The target was an OmpR/PhoB-type domain-containing protein from Streptomycetaceae.

Target sequence: MRFKLLGQLQVHDGDRILTPRAHKLRVLLATLLVNHRQVLSIESLIDELWPQGPPRTALQALRVYISQLRKMLHESSANGRICLIGEPPGYCLSIDEGMLDVVEFDRHHELATTALEAHDEEAALRHFAAAANLWRSAPLAGLREGMLLQSAASRLEESWMAVEEGRITLEVRLGRRRGEAIARLRELIARNPYNERLHGLLMIALFLSGRSGEALQVYRTMRRRLVDELGIEPGDELRLVHQIVLDSDRAALEHAGMWTA

Starting nanobody, numbered sequentially along its chain: EVQLVESGGGLVQPGGSLRLSCTTSTSLELIYLMGWYRQAPGKQRELVASITSSGRTDYADSMKGRFTISRDNARNTVFLEMNNLTTEDTAVYYCNAKDLLPIFDGEDYWGQGTQVTVSS

In silico complex, binder last:
Amino acid sequence: MRFKLLGQLQVHDGDRILTPRAHKLRVLLATLLVNHRQVLSIESLIDELWPQGPPRTALQALRVYISQLRKMLHESSANGRICLIGEPPGYCLSIDEGMLDVVEFDRHHELATTALEAHDEEAALRHFAAAANLWRSAPLAGLREGMLLQSAASRLEESWMAVEEGRITLEVRLGRRRGEAIARLRELIARNPYNERLHGLLMIALFLSGRSGEALQVYRTMRRRLVDELGIEPGDELRLVHQIVLDSDRAALEHAGMWTA
Amino acid sequence: EVQLVESGGGLVQPGGSLRLSCTTSTSLELIYLMGWYRQAPGKQRELVASITSSGRTDYADSMKGRFTISRDNARNTVFLEMNNLTTEDTAVYYCNAKDLLPIFDGEDYWGQGTQVTVSS
Repeated sequence: MRFKLLGQLQVHDGDRILTPRAHKLRVLLATLLVNHRQVLSIESLIDELWPQGPPRTALQALRVYISQLRKMLHESSANGRICLIGEPPGYCLSIDEGMLDVVEFDRHHELATTALEAHDEEAALRHFAAAANLWRSAPLAGLREGMLLQSAASRLEESWMAVEEGRITLEVRLGRRRGEAIARLRELIARNPYNERLHGLLMIALFLSGRSGEALQVYRTMRRRLVDELGIEPGDELRLVHQIVLDSDRAALEHAGMWTA
Repeated sequence: EVQLVESGGGLVQPGGSLRLSCTTSTSLELIYLMGWYRQAPGKQRELVASITSSGRTDYADSMKGRFTISRDNARNTVFLEMNNLTTEDTAVYYCNAKDLLPIFDGEDYWGQGTQVTVSS
């Protein structure tokens, strides 16, 4: 039995597709899954299912949805390891942690961080890459109408950015797939145009690849955007990277025997 | 993890000379700045000299003309030539390396230090 939330909701039991078709069932299941082993109050579940205001029959409808989810879960080969329990003040879904991609993603992220603390950059890169590979598309796609799933999706997207930054940093440090790292950085920057950390990483990756002219252009474009749109100058880290690239350019021109007045 | 190994310290008479060495355990590709610092008893650690990956140097004002920093990229080694030493140069001298892309923000690498003593 496998639940996937790092993208559109998917539920598989081997080759069988068990994903609920009804929108309210998908919202309810996803909400219970992101909060697995926690009791969610009936009020919280009703607010999530009807964020614009519940019908008079909301409690009866919730009980029907719970019954339908229990039936779907009972039809799986893992029915002894999955429990959807009524427990005051609400309901709790208990699953084995290996069944949910979010848990596997969070585990790999934690293992990567632990490997960094142990100075094992190779292991850290393997775990960052494993975490990143679980990410199919924007998590909880089409299900983020209520506050619980909006909050869960925001946490997951922040975690994914940290995972991607970690992977790219180590790829650049270890000299691995720097061309691919540059391409991913340009994509991330398009979605995060004010993120100075990402621009600094791109400049460093370009610089270490012998593409100093492009690194200097990245800085000029970023500075112009910050000044024109936010009225601020680049921070100390980005300015330091810029100065390092400039100093190497001047040294290269002097070494090549270029005359200066 | 970058390891720094200093050598060349010792006891010298006023007016004498010493050459300090600092060897890194890894390639200097990610190290954008190497430097020598010193700390006399009861004083704050102060910059003596620094050298960039491109060979540009910087010196504290009191060391200009007496001290020379240089690098040997093939040996991953940075040198400090100290001439016309005085008793005021007595201190522990530390090698420092700054990583272009540190795993932890603000992380520098420091050597264990080498003692320089100038006395008659």

All structures and binding outcomes here were computed predictions, with nothing measured.

## Mutant 1

The first mutant, Y32→V + E107→Q, was predicted to bind far more weakly than the starting nanobody. In CDR1, Y32 had rested against the target's L240 and I244, while E107 in CDR3 had only grazed the target's H119. The mutant could not be placed on the target with confidence, so its contacts were unknown. A short valine might have failed to reach the hydrophobic patch that tyrosine covered, although the two mutations could not be separated.

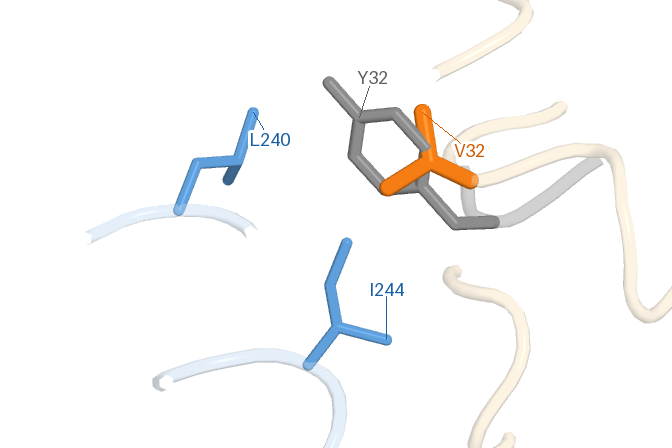
Y32→V near the target's L240 and I244, with the old side chain in gray, the new one in orange and target residues in blue. These views use one predicted model apiece and draw its polar contacts as dashes; the text counts only contacts that most of the models share.

## Mutant 2

P102→Y + D105→L, both in CDR3, ranked higher and became the best design so far. Proline had made only faint contact with the target's R173, whereas tyrosine also brushed E121, T169 and L170. Leucine removed a negative charge that had lain near the target's E237, and it lightly touched R197.

The rest of the loop adjusted as well: the nanobody's I103 gained contact with the target's E237, while L101 lost its packing on T169 and its backbone hydrogen bond to R173. Releasing proline's constraint on the backbone or relieving charge repulsion could each have helped, and this mutant alone could not say which. Both mutations were carried forward.

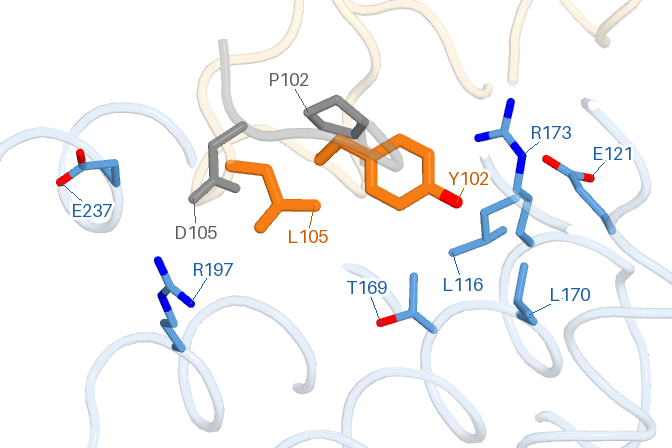
P102→Y + D105→L with target residues including E121, T169, L170, R173, R197 and E237.

## Mutant 3

With Y32→W, the design ranked lower than the best design so far. Tryptophan covered the same target residues as tyrosine, L240 and I244, so its larger ring found no new partner. Elsewhere, the nanobody's E1 lost hydrogen bonds to the target's H119 and E121, and F104 came away from E196. The extra bulk may have nudged the nanobody out of its fit.

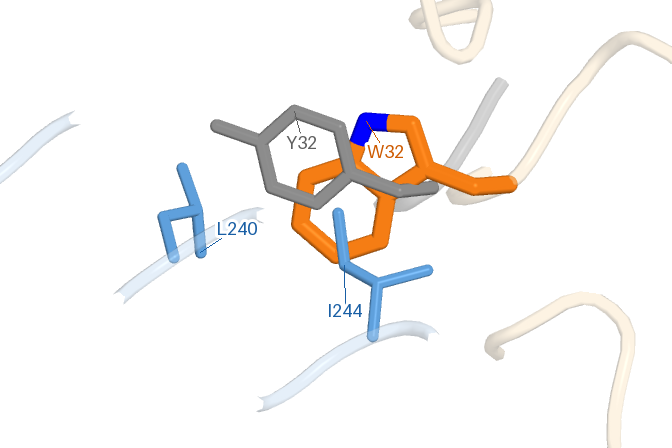
Y32→W beside the target's L240 and I244.

## Mutant 4

Predicted binding was much weaker for R56→K + Y102→V. In CDR2, R56 had formed a salt bridge with the target's D247, which lysine scarcely reached despite keeping the positive charge. Valine held no stable contact where tyrosine had skimmed the surface around the target's T169 and R173.

The nanobody also shifted on the target. Its F104 traded E196 for L201 and I204, L101 regained T169, and E1 left H119. The new hydrophobic contacts apparently did not make up for the losses, but neither mutation could be singled out.

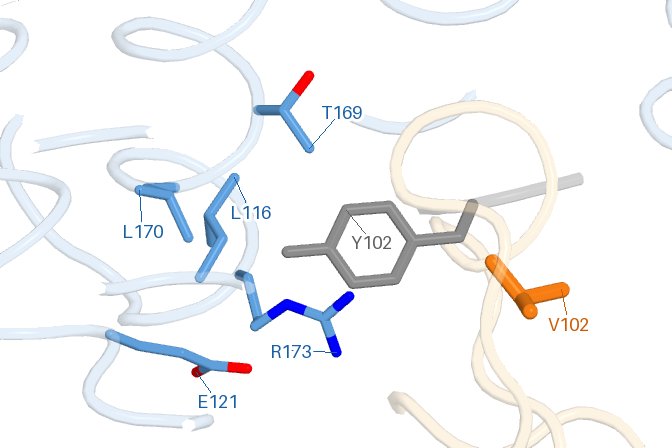
Y102→V with the target's L116, E121, T169, L170 and R173.

## Mutant 5

R56→S + Y102→L ranked far below the best design so far. Serine, short and uncharged, gave up the salt bridge to the target's D247, while leucine packed against the target's R173. The nanobody's F104 again picked up L201 and I204, and L101 picked up T169, but L100 lost L208 and E1 lost its hydrogen bonds. Closer packing at position 102 was therefore no guarantee of a better interface overall.

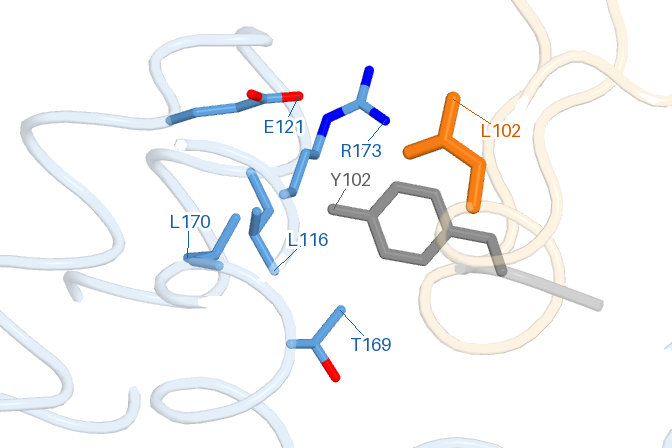
Y102→L with the target's L116, E121, T169, L170 and R173.

## Mutant 6

The CDR1 mutant E29→G + Y32→E was predicted to bind much more weakly. Glycine abolished the salt bridge between the nanobody's E29 and the target's R178. Glutamate at 32 kept contact with the target's I244 but lost L240, and it set a charge against a hydrophobic surface. The binding pose moved, with the nanobody's I103 also leaving L240 and F104 picking up L201 and I204. Either mutation could plausibly have contributed.

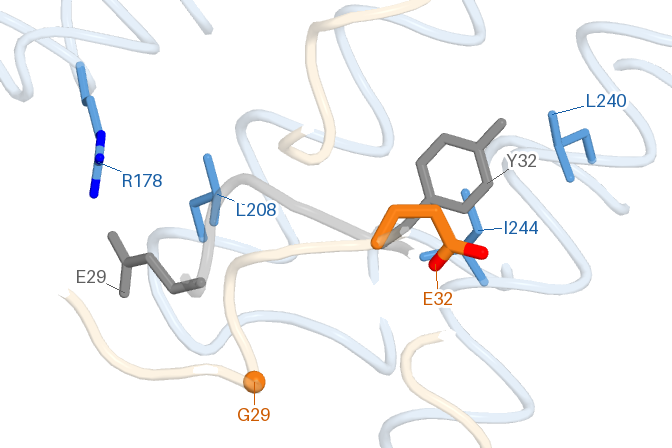
E29→G + Y32→E with the target's R178, L208, L240 and I244.

## Mutant 7

For T26→D + L101→S, the ranking fell sharply. In CDR1, T26 had made only a glancing contact with the target's R173, whereas L101 in CDR3 had nestled against V172, R173 and I204. No reliable binding pose emerged. Exchanging a well-packed leucine for a small polar serine seemed the likelier cause, though the aspartate was never tested alone.

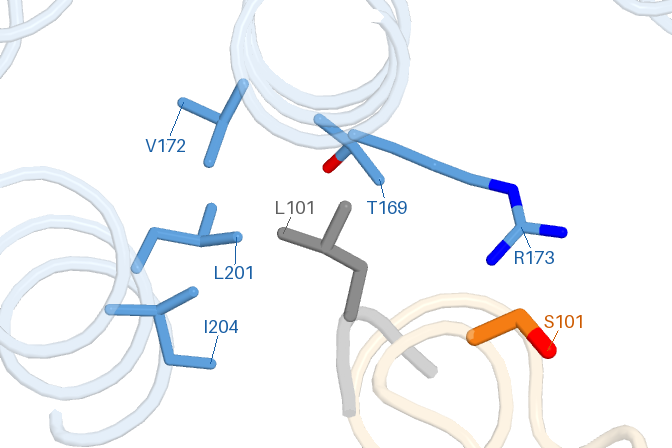
L101→S among the target's T169, V172, R173, L201 and I204.

## Mutant 8

L105→D was predicted to bind more tightly, and it became the best design so far. Leucine had merely brushed the target's R197, but aspartate formed a salt bridge with it. The nanobody's I103 also gained packing on the target's V241, while E1 lost its hydrogen bond to H119.

This mutation restored the starting residue in a new setting. With proline at 102, D105 had lain near the like-charged E237 of the target; with tyrosine there, it paired with an opposite charge. The value of the aspartate thus appeared to depend on how the loop presented it. D105 was carried forward with Y102.

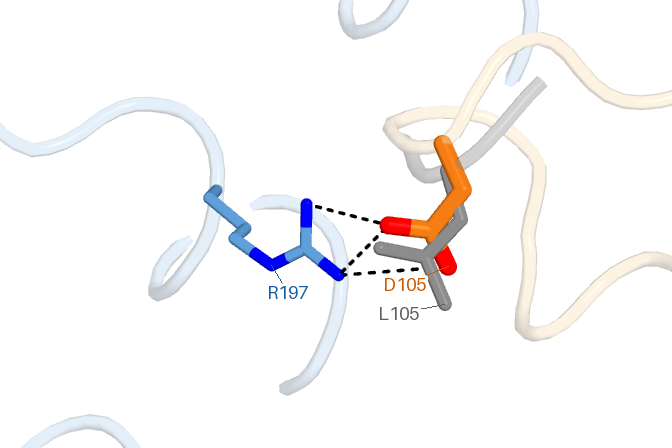
L105→D beside the target's R197.

## Mutant 9

I103→F ranked much lower than the best design so far. Isoleucine had sat against the target's E237, L240 and V241, and phenylalanine kept those contacts while adding I204. Its neighbor in CDR3, F104, however, lost the target's E196 and L238. The larger ring may have won its extra contact by displacing the residue next to it.

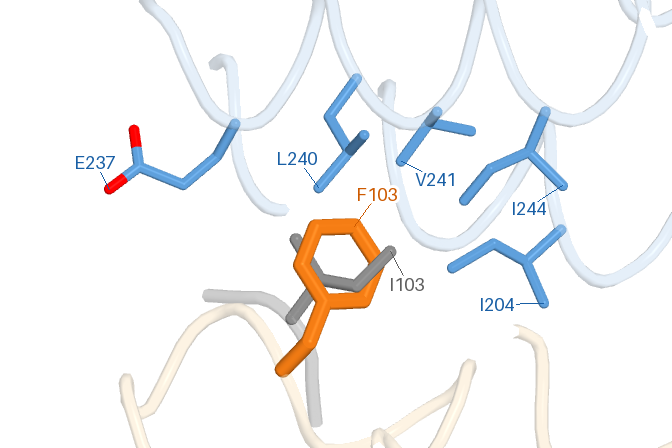
I103→F among the target's I204, E237, L240, V241 and I244.

## Mutant 10

Y102→N left predicted binding about the same, and tyrosine was retained. In the best design so far, Y102 lay against the target's T169 and R173, whereas asparagine made no lasting contact. The hydrogen bond from the nanobody's T26 to R173 disappeared too. Since these losses cost so little, the tyrosine ring's own packing seemed dispensable.

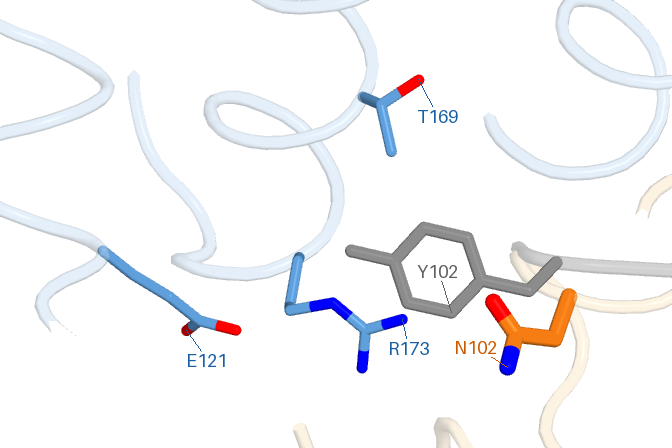
Y102→N with the target's E121, T169 and R173.

## Mutant 11

A large drop in ranking followed I103→H. Isoleucine's fit against the target's E237, L240 and V241 gave way to a complex too uncertain to interpret. Histidine is flat and more polar, and it was probably a poor match for a site built partly from leucine and valine.

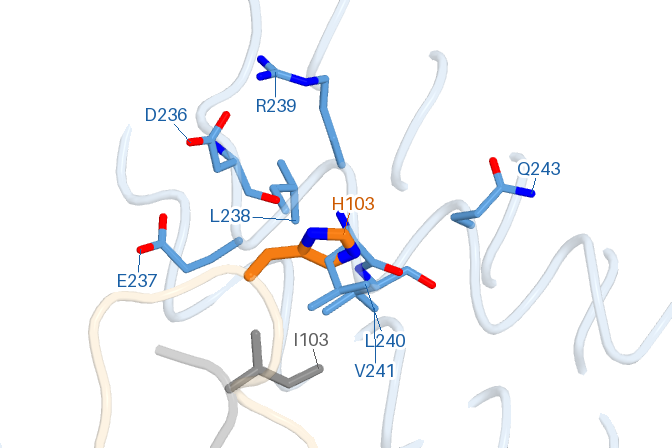
I103→H, laid onto the earlier design's pose, with target residues including E237, L238, L240 and V241.

## Mutant 12

R56→S + Y102→N ranked about level with the best design so far and was not adopted. By this stage the nanobody's R56 was paired with the target's E254, and serine lost that salt bridge. Asparagine only grazed the target's R173, where tyrosine had packed on both it and T169.

Because Y102→N alone had also been neutral, R56 appeared to contribute little here. The steep fall with R56→S + Y102→L might then have reflected the leucine at 102, or the fact that the earlier design carried L105.

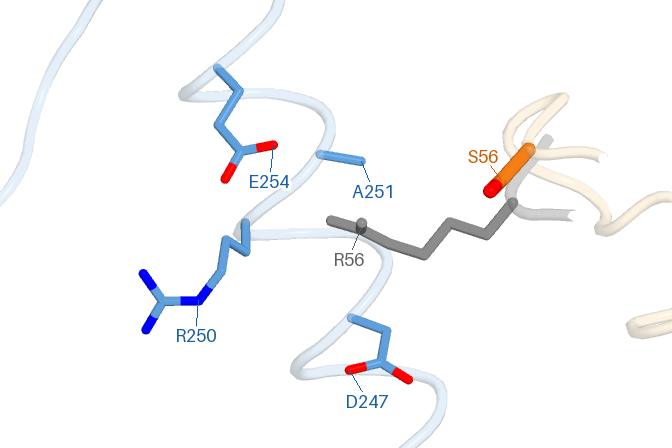
R56→S with the target's D247, R250, A251 and E254.

## Mutant 13

The mutant I103→T + F104→Y was expected to bind far more weakly. The nanobody's I103 had packed on the target's E237, L240 and V241, while F104 had lain among E196, R197, G200, E237 and L238. The prediction settled on no trustworthy pose. Each mutation introduced a hydroxyl group, which is costly to bury without a hydrogen-bond partner, and either or both could have disrupted the fit.

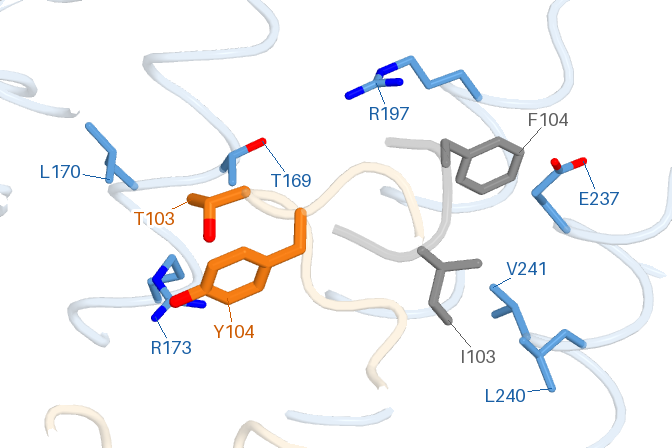
I103→T + F104→Y, laid onto the earlier design's pose, with target residues including R197, E237, L240 and V241.

## Mutant 14

I103→P fell far down the ranking. Proline kept contact with the target's E237 and L240 but no longer reached V241. Around it, the nanobody's Y102 and T26 lost R173, and F104 lost E196. There were gains too, as L101 packed on the target's T169 and made a backbone hydrogen bond to R197, and E1 bonded to H119. They evidently did not compensate, perhaps because proline both filled the site less well and restricted the loop's shape.

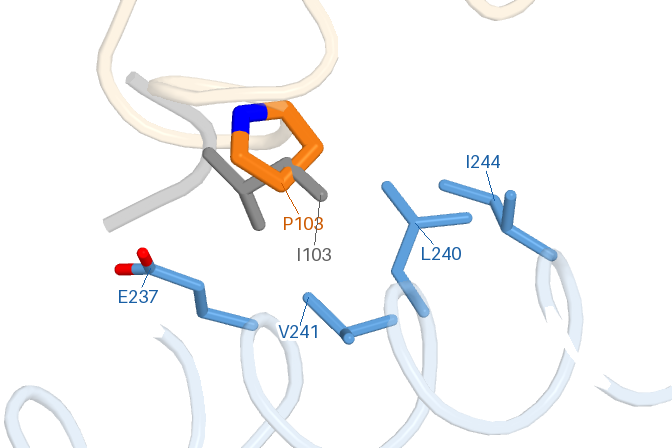
I103→P with the target's E237, L240, V241 and I244.

## Mutant 15

Predicted binding hardly changed with Y102→R + D105→S, and the best design so far stayed in place. Arginine only skimmed the target's R173, losing tyrosine's packing there and on T169. Serine stayed near the target's R197 without the salt bridge, and the nanobody's L101 exchanged I204 for T169.

Unless the two mutations offset each other, that salt bridge was not essential. The earlier benefit of L105→D may have come partly from having a small polar residue in place of leucine.

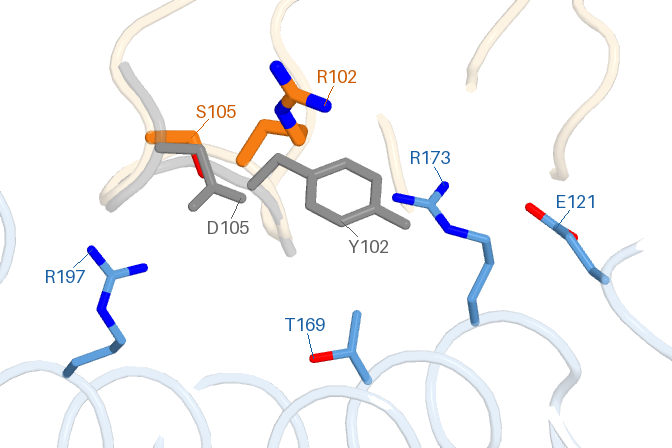
Y102→R + D105→S with the target's E121, T169, R173 and R197.

## Mutant 16

L30→I + F104→I was predicted to bind a great deal more weakly. In CDR1, isoleucine kept leucine's contact with the target's R173 but lost L208. At 104, isoleucine held only the target's E237, giving up phenylalanine's contacts with E196, R197, G200 and L238. The nanobody's Y32 also lost L240 and T26 lost R173, although L101 gained T169. Removal of the broad aromatic ring looked like the larger disturbance, but its effect was not isolated.

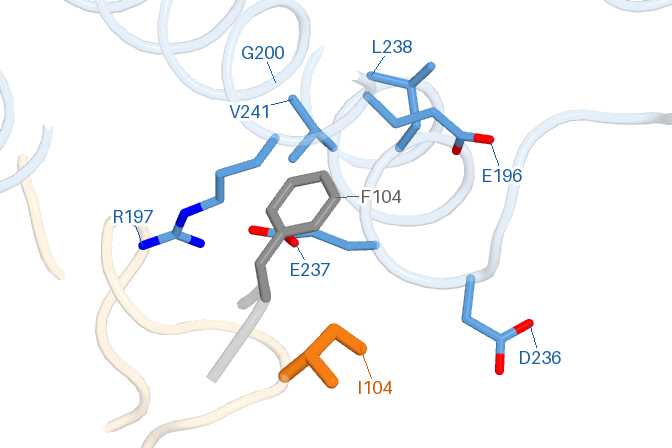
F104→I among target residues including E196, R197, G200, E237 and L238.

## The overall best design

Mutant 8 finished on top, ranking far above the starting nanobody with a confidently predicted interface.

Final sequence: EVQLVESGGGLVQPGGSLRLSCTTSTSLELIYLMGWYRQAPGKQRELVASITSSGRTDYADSMKGRFTISRDNARNTVFLEMNNLTTEDTAVYYCNAKDLLYIFDGEDYWGQGTQVTVSS

Because position 105 had returned to aspartate, the only net mutation was P102→Y. Asparagine served about equally well there, which suggested that removing proline mattered more than adding tyrosine. The change apparently let CDR3 rearrange, with I103 moving from the target's L116 and R173 to E237, L240 and V241.

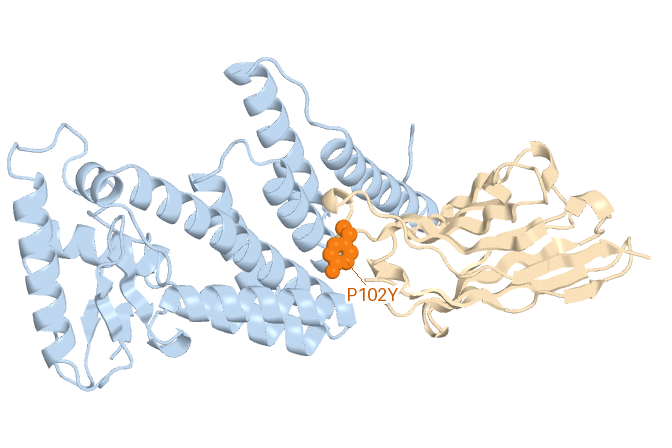
The final complex, with the target in pale blue, the nanobody in pale orange and the side chain that differs from the start as orange spheres.

## What this target wanted

The predictions favored a hydrophobic CDR3 lying across the target's helices. The nanobody's L100 covered I204, F207, L208 and I244, although it was never varied, and L101 packed on V172, R173 and I204. Isoleucine was clearly preferred at 103, where phenylalanine, histidine and proline each ranked far lower. Phenylalanine at 104 fitted between the target's R197, G200 and L238, though it, like L101, was only changed alongside another mutation.

CDR1 extended this surface, with L30 on the target's R173 and L208, and Y32 on L240 and I244. Tyrosine at 32 did better than tryptophan, and mutants carrying valine or glutamate there fared poorly.

Around that core, the nanobody's D99 paired with the target's R173 and D105 with R197, while the salt bridge from R56 to E254 appeared optional. Position 102 accepted tyrosine or asparagine, and arginine when paired with S105. The predictions argued against proline at 102 or 103, leucine at 105, and extra bulk at 32 or 103, and they gave reason to be wary of polar replacements in the hydrophobic core.